# Shaping a minibinder to a PemK family protein

A phenylalanine near the target's C-terminus stands out at this site, where side chains from the binder's first strand and its helices converge on the ring. The target is a PemK family protein from Candidatus Wolfebacteria, and the binder is an 84-residue miniprotein.

Target sequence: MKKGDIVLVSFPFTDFDNSKLRPAVVLISENNYGDVCLCFITSKIINGKDSIIINKNDNNFQKTGLKVDSTIRVGKIATLEKKIIVGKIGSISITHMKVLNKILREIFYL

Starting binder: QPASLVFRVEEIGGRRVRWAELVEEGSEQAPEFRAIVRRFRETGDRERLRRELRALFRRHGIDSPEDLKALVLDLILLLKAEEQ

Here is the predicted structure of the unmutated complex.
């Protein structure tokens, strides 16, 4: 599991709303004591400077493991226990990785 | 108005979550954090970065030694990851 992997997580409060898994992009995987740092993906299309839209018609969409147009919310970064990860479903493209890194630099005022 | 990066720790469903969130309202953390990151970029001084981040988090109510250590580590790794 590495940066750019798309994983499914069992988020703690899904039992109250829905029994569903949520996709997320891994940002950091190896330097927390049993933790992972990630940002969540939503099927809601959100335009914003801290968002990346993944279109199902993109050339590399199949590699993501996603089913619909989606948004990576880079500006909502969570670190939590790795054990909530159910499994890997794919990875973001090289193009989206470059955008991700650009947004991370902007978030940190650089 | 520029968005502000905010750091917090909470417990959700018995799980500890450390957040770094971009929020639309101004935050007292943001000017201090920006200055800390800028100094690190200019000097490369990781020990200073660690000290200044710890002080920032403590001033904003994150007092647990475990949370401070974990959050500082998270940020150092995030800063390294975005460099490339």
């Amino acid at each position: 599991m590495k940066k750019g992997d798309i994983v499914l997580v069992s988020f703690p409060f899904t039992d109250f709303d829905n029994s569903k898994l949520r996709p997320a992009v891994v940002l950091i995987s190896e330097n927390n004591y049993g933790d992972v740092c990630l940002c969540f993906i939503t099927s809601k299309i959100i335009n914003g400077k801290d968002s990346i839209i993944i279109n199902k018609n993109d050339n590399n969409f199949q590699k993501t493991g996603l089913k619909v147009d989606s948004t990576i919310r880079v500006g909502k970064i969570a670190t939590l226990e790795k054990k909530i990860i159910v499994g890997k479903i794919g990875s973001i493209s090289i193009t989206h990785m470059k955008v991700l890194n650009k947004i991370l630099r902007e978030i940190f005022y650089l | 108005q520029p968005a502000s990066l905010v750091f917090r720790v909470e417990e959700i469903g018995g799980r500890r979550v450390r957040w770094a969130e971009l929020v639309e309202e101004g935050s007292e953390q943001a000017p201090e954090f920006r200055a800390i990151v800028r100094r690190f970029r200019e000097t490369g001084d990781r020990e200073r970065l660690r000290r200044e981040l710890r002080a920032l988090f403590r001033r904003h109510g994150i007092d647990s030694p475990e949370d401070l250590k974990a959050l500082v580590l998270d940020l150092i790794l995030l800063l390294k990851a975005e460099e490339q």

That phenylalanine is target F108. Nearby, the binder's second strand pairs with the target backbone at G75, I77 and T79, while its third helix lies across target L27, I28 and C37. All structures and outcomes here are computed, and only experiments could confirm them. Each mutant alters the best binder so far, called the template, and is compared with it.

## The central phenylalanine and the paired strands

The first mutant, L75->I in the third helix, outperforms the starting design in silico. The leucine rests against target F108, whereas the isoleucine finds no steady partner, and binder E82 gains contact with that ring. The change in branching may let neighbouring residues settle differently, though the contacts offer no clear explanation. This mutant becomes the template.

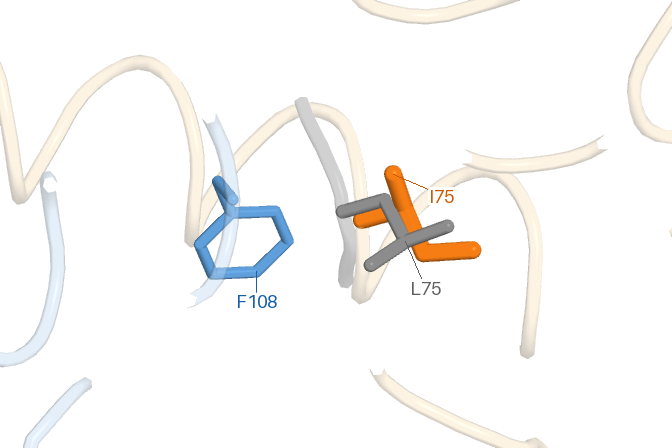
L75->I beside target F108, with the old side chain in gray, the new one in orange and the target in blue. The close-ups each come from a single predicted structure, whose polar contacts are dashed; the text counts only contacts that most of the models share.

I12->R, in the first strand, performs on a par with the template and is set aside. The isoleucine lies against target F11 and P12. Arginine keeps P12, trades F11 for F13 and hydrogen bonds to the F13 backbone, while binder R15 loses its salt bridge to target E81. The gains and losses plausibly cancel.

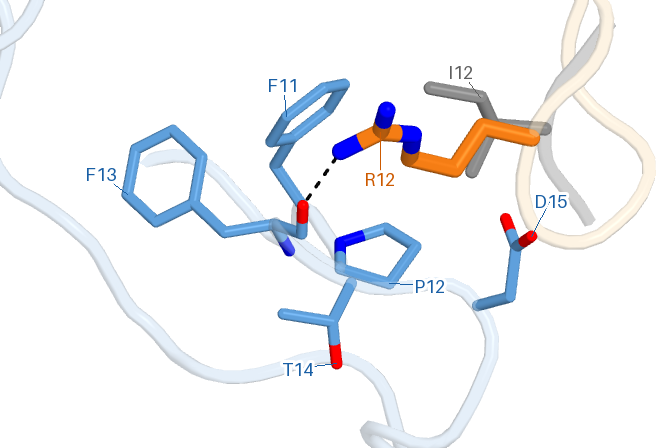
I12->R beside the target stretch from F11 to D15.

Combining I12->V with E21->R in the second strand gives a mutant that underperforms by a wide margin in silico. Valine preserves the contacts with target F11 and P12, but arginine replaces a salt bridge to target K76 with a close approach of positive charges. Binder E82 also leaves target F108. Repulsion is the likeliest cause, although neither mutation is tested alone.

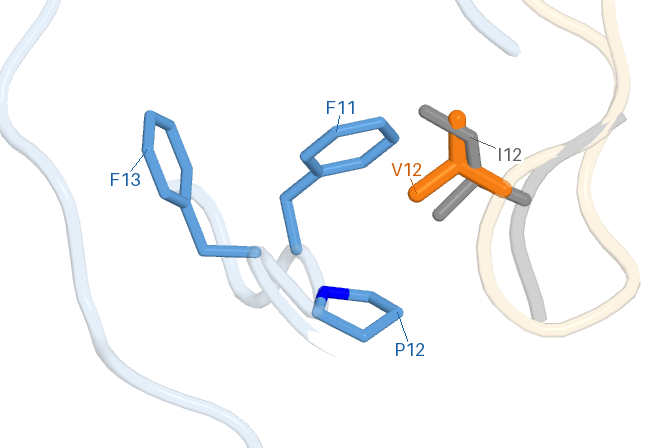
I12->V with target F11, P12 and F13.

With V17->M in the second strand and L79->W in the third helix, the binder greatly underperforms the template. Methionine still meets target F11 and L80, and tryptophan reaches target L110 as well as F108. However, the pose shifts, separating binder I12, L22 and E82 from the target residues they lean on, F11, G75 and F108 respectively. The larger side chains may fit only by displacing their surroundings.

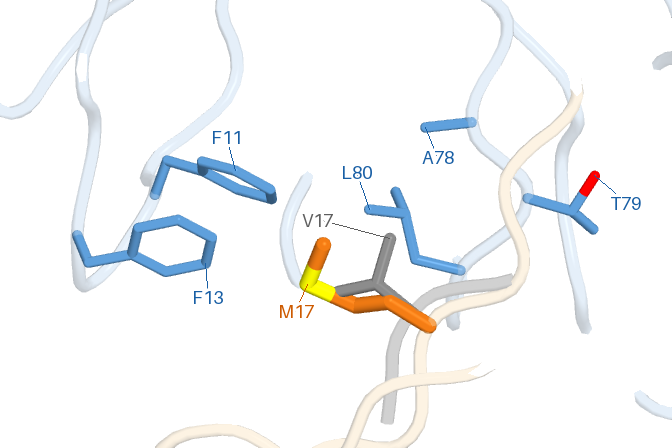
V17->M among target F11, F13, A78, T79 and L80.

L22->R in the second strand, paired with L77->P in the third helix, underperforms in silico. Arginine keeps the backbone pairing with target G75 and adds a salt bridge to D50 and a hydrogen bond to the E106 backbone, but sits near the target's positive K49. Proline gives up the leucine's contacts with target I28 and N31. Farther along, binder A81 and E82 lose contacts too, as might be expected if proline distorts the helix.

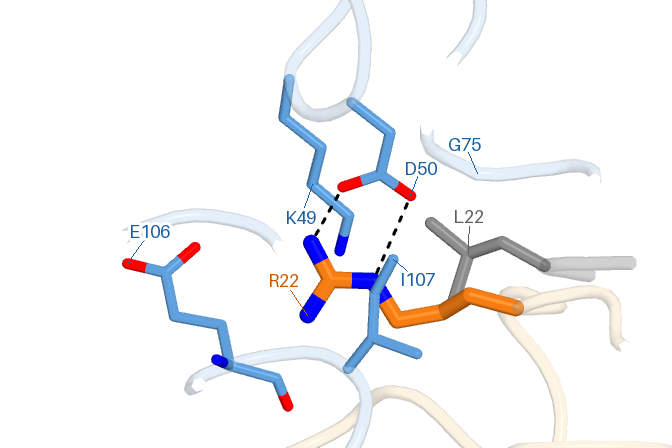
L22->R with target K49, D50, G75, E106 and I107.

The mutant carrying V17->S and L77->R severely underperforms the template. In the template, V17 sits against target F11 and L80, and L77 against target I28 and N31. The mutant cannot be placed reliably on the target, so its contacts are unknown. Putting polar groups into these largely nonpolar patches is a plausible cause.

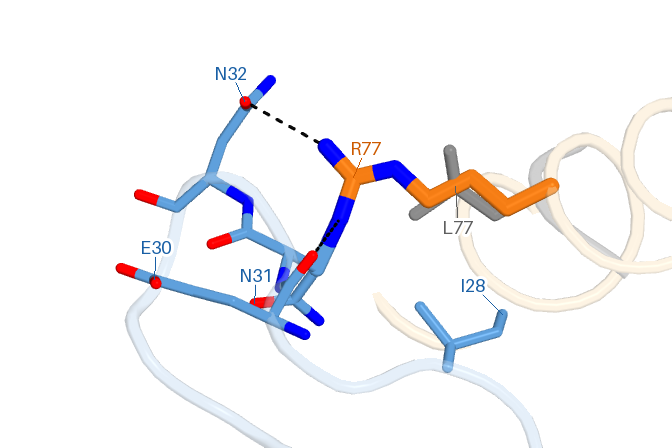
L77->R near target I28, E30, N31 and N32.

## The third helix and its neighbours

D67->Q and L71->M, both in the third helix, together outperform the template in silico. Neither original residue holds a steady target contact. In a shifted pose, glutamine lies against target Y33 and the flexible methionine reaches target C37 and T79, while binder F33 and V37 gain contact with target Y109. The new packing apparently outweighs the losses, which include the salt bridge from binder R18 to target D35. Both mutations are carried forward.

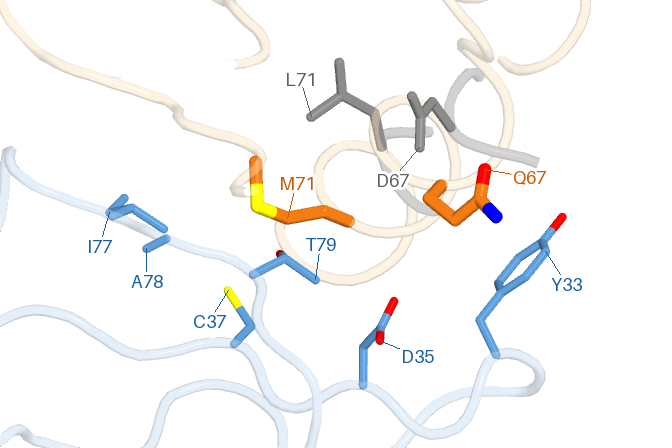
L71->M and D67->Q near target Y33, D35, C37 and T79, with the old binder laid onto the new pose.

Making F33->A in the first helix along with L79->K leaves the mutant heavily underperforming. Template F33 covers target F108 and Y109, and L79 now nestles among target L104, R105 and L110. No dependable pose emerges for the mutant. Removing an aromatic ring and introducing a charge probably undermine the packing around the target's C-terminus, in proportions this pair cannot reveal.

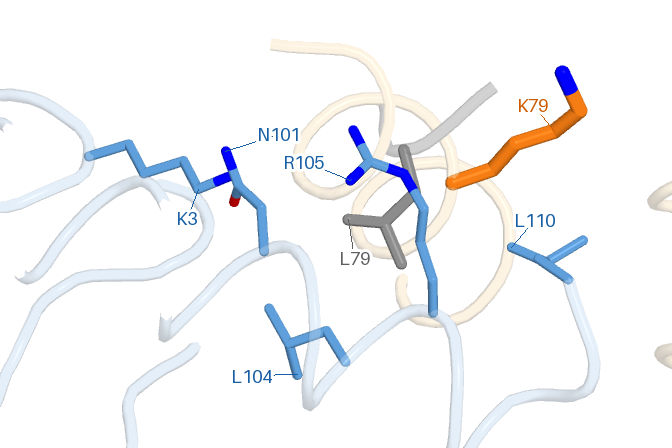
L79->K laid onto the earlier design's pose, with target K3, N101, L104, R105 and L110.

E21->D, together with E83->F in the binder's tail, also underperforms greatly in silico. The shorter aspartate keeps the salt bridge to target K76 but no longer lies along that side chain. Phenylalanine forfeits a salt bridge to target R105 and only grazes L110. The pose moves, and although binder L77 and L78 gain contacts, Q67 and M71 lose theirs, which may account for part of the drop.

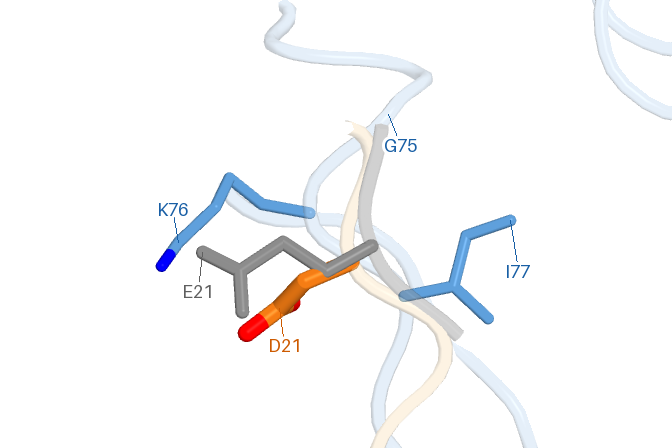
E21->D next to target G75, K76 and I77.

The pairing of R18->Y in the second strand with L78->Q in the third helix outperforms the template in silico. Tyrosine retains the backbone hydrogen bond to target T79 and adds packing against it, and binder A20 settles onto target I77. Glutamine keeps the leucine's contacts with target K3 and I28 while hydrogen bonding to the backbone of target L27, which a leucine side chain cannot do. Either mutation could be responsible, and both enter the template.

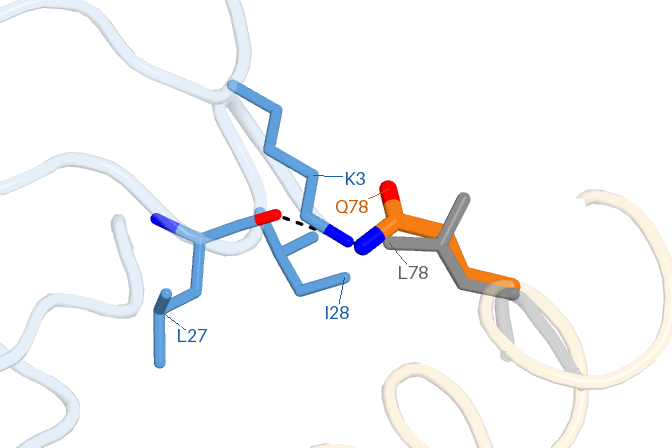
L78->Q with target K3, L27 and I28.

At the end of the third helix and just beyond it, E82->L and E83->Q roughly match the template and are not kept. Leucine loses the salt bridge to target K3 and the backbone hydrogen bond to target R105. In return, Q83 rests more fully against R105, and binder Q78 gains a hydrogen bond to K3. The binder seems to have more than one way of engaging these basic residues.

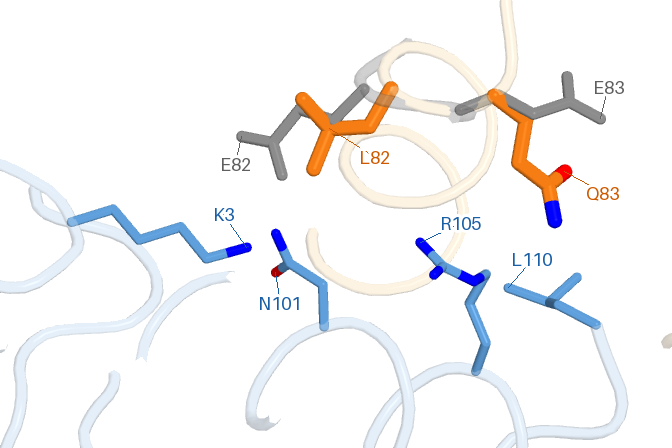
E82->L and E83->Q near target K3, N101, R105 and L110.

I12->M with Q78->H makes no appreciable difference in silico, so the template stands. Methionine covers target F11 and P12 as isoleucine does. Histidine hydrogen bonds to target K3 but lets go of I28 and the L27 backbone. New contacts from binder F7 to target F108, and from binder R15 and V17 to target F13, may compensate.

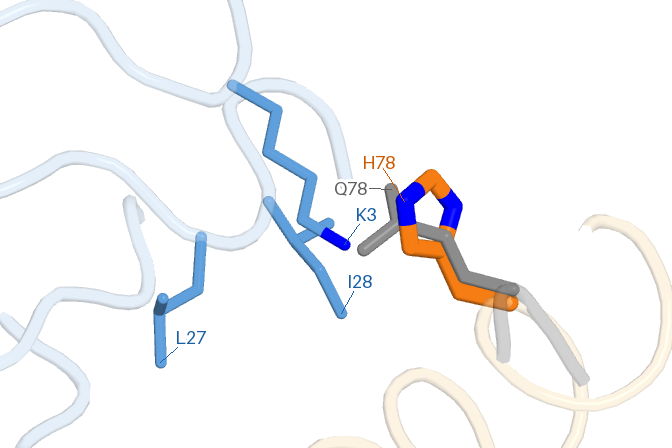
Q78->H beside target K3, L27 and I28.

## The nonpolar centre

W19->I in the second strand, combined with Q67->E, comes out level with the template and is not adopted. Tryptophan spans target F13, F40, K76, I77 and A78, whereas isoleucine merely brushes I77. Glutamate stays against target Y33 but brings its negative charge near target D35. Both changes look costly, and the contacts do not explain why the mutant holds up.

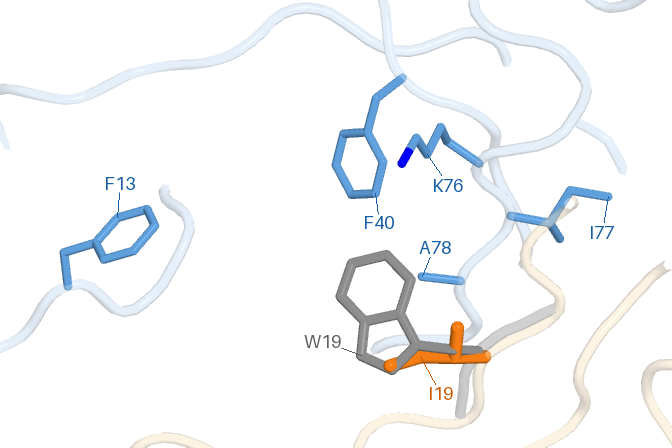
W19->I facing target F13, F40, K76, I77 and A78.

The single mutation V72->I, in the third helix, neither outperforms nor underperforms the template. The extra carbon turns a glancing contact with target F108 into a fuller one, while target I77 gains binder M71 and loses its packing with binder A20. This looks like a redistribution with little net benefit, and valine stays.

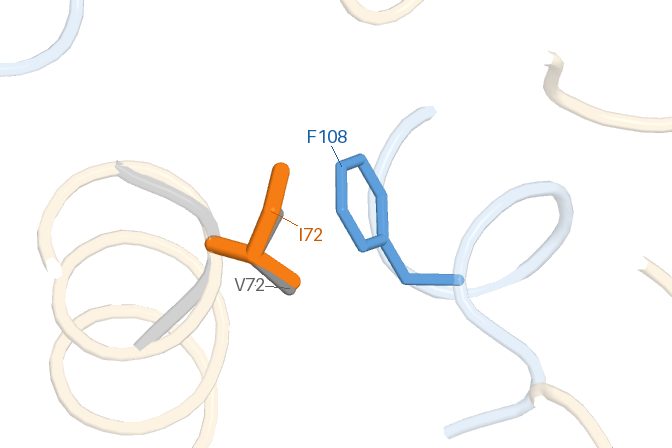
V72->I beside target F108.

In the first strand, L5->G underperforms dramatically in silico. Leucine lies across target I107 and F108, and glycine has no side chain to take its place. The second strand suffers too: binder W19 and A20 lose packing against target I77, and binder E21 loses its salt bridge to target K76. Glycine favors strand structure poorly, so it may loosen the sheet as well as leave a gap that new contacts from binder I75 cannot offset.

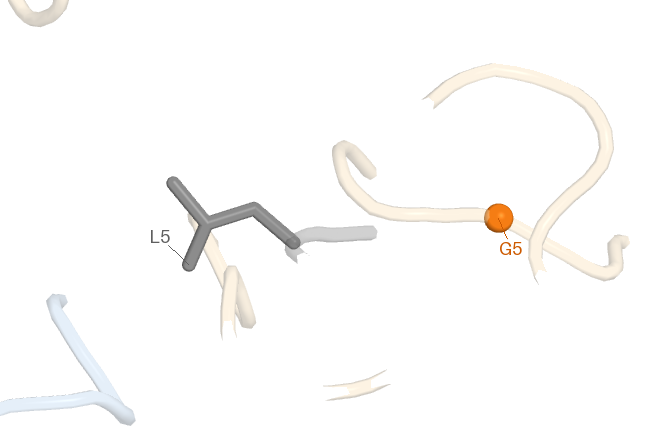
L5->G, with the old binder laid onto the new pose and no target residue near enough to draw.

L5->V accompanied by E82->G performs much like the template, which is retained. Valine holds target I107 but not F108, which binder F7 and V72 now contact. Glycine gives up the polar links to target K3 and R105. Set beside L5->G, this suggests that a smaller nonpolar, strand-favoring side chain suffices at position 5.

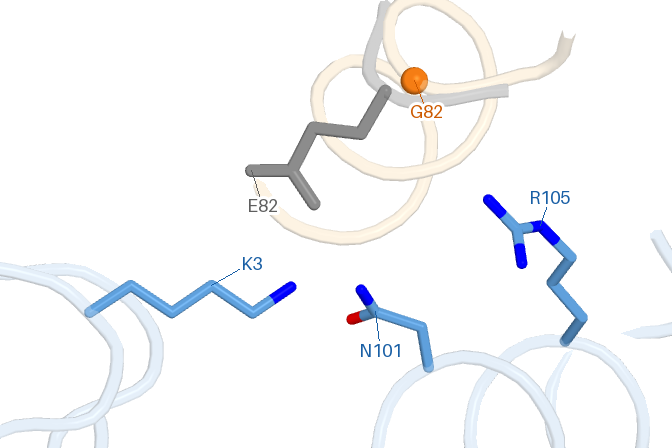
E82->G near target K3, N101 and R105.

## The charged rim

Trimming the tail with E83->A leaves performance essentially unchanged in silico. In this template the glutamate only skims target R105, and alanine does the same, so there is probably little to lose. The mutation is not carried forward.

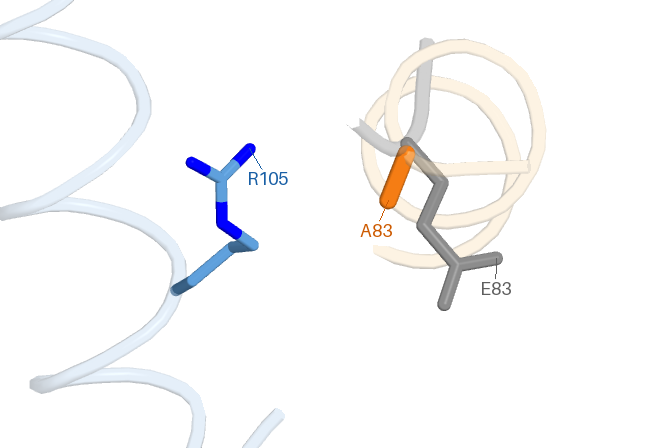
E83->A beside target R105.

R15->M in the second strand and I76->M in the third helix together tie with the template and do not replace it. Position 15 sheds both a salt bridge to target E81 and an unfavorable approach to target K83, keeping I84 and adding F11 and P12. Position 76 meets target L110 with either side chain. The arginine's attraction and repulsion may nearly balance, making it easy to replace.

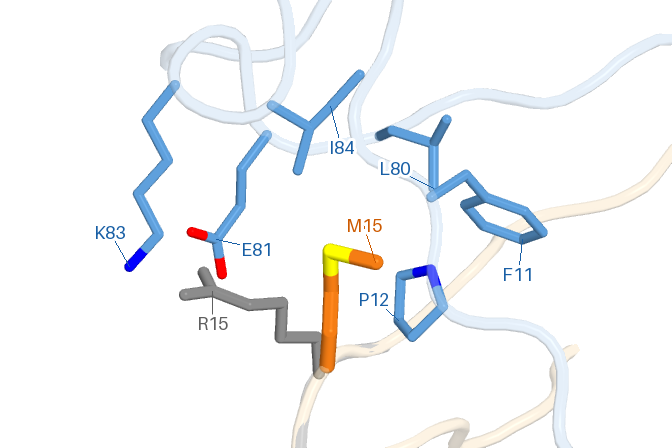
R15->M among target F11, P12, L80, E81, K83 and I84.

## The whole interface

The best design carries R18->Y, D67->Q, L71->M, L75->I and L78->Q. It far outperforms the starting binder in silico, and its interface is predicted with confidence.

Final binder: QPASLVFRVEEIGGRRVYWAELVEEGSEQAPEFRAIVRRFRETGDRERLRRELRALFRRHGIDSPEQLKAMVLDIILQLKAEEQ

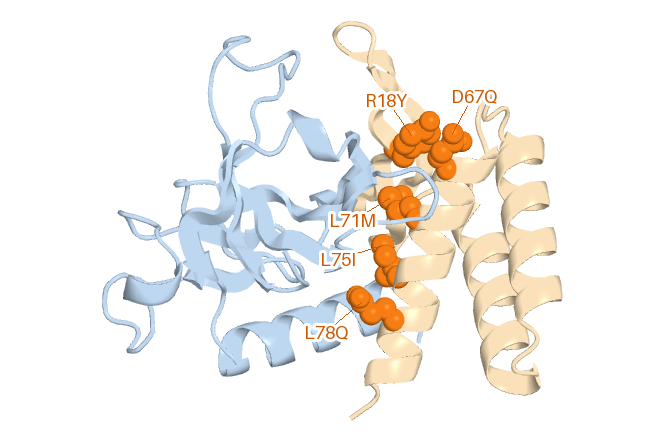
The final complex, with the target in pale blue, the binder in pale orange and the side chains that differ from the start as orange spheres.

The predictions favor a nonpolar cover over target I107, F108, Y109 and L110, supplied by binder L5, F33, V37, I75, I76 and L79. The evidence is cleanest at position 5, where leucine or valine serves and glycine does not. Along the strand paired with target G75, I77 and T79, they favor a compact valine at binder position 17, tyrosine at 18 and a glutamate at 21 facing target K76. On the third helix, they favor Q67 against target Y33, M71 reaching target C37 and T79, and Q78 bonding to the target L27 backbone, though these residues and Y18 all arrive in paired mutations.

Binder positions 12, 15 and 82 appear tolerant, and extra contacts alone do not ensure better predicted binding. Besides glycine at 5, the paired mutants argue more tentatively against reversing or shortening the acid at 21, removing the ring at 33, placing methionine or serine at 17, proline or arginine at 77, or tryptophan or lysine at 79.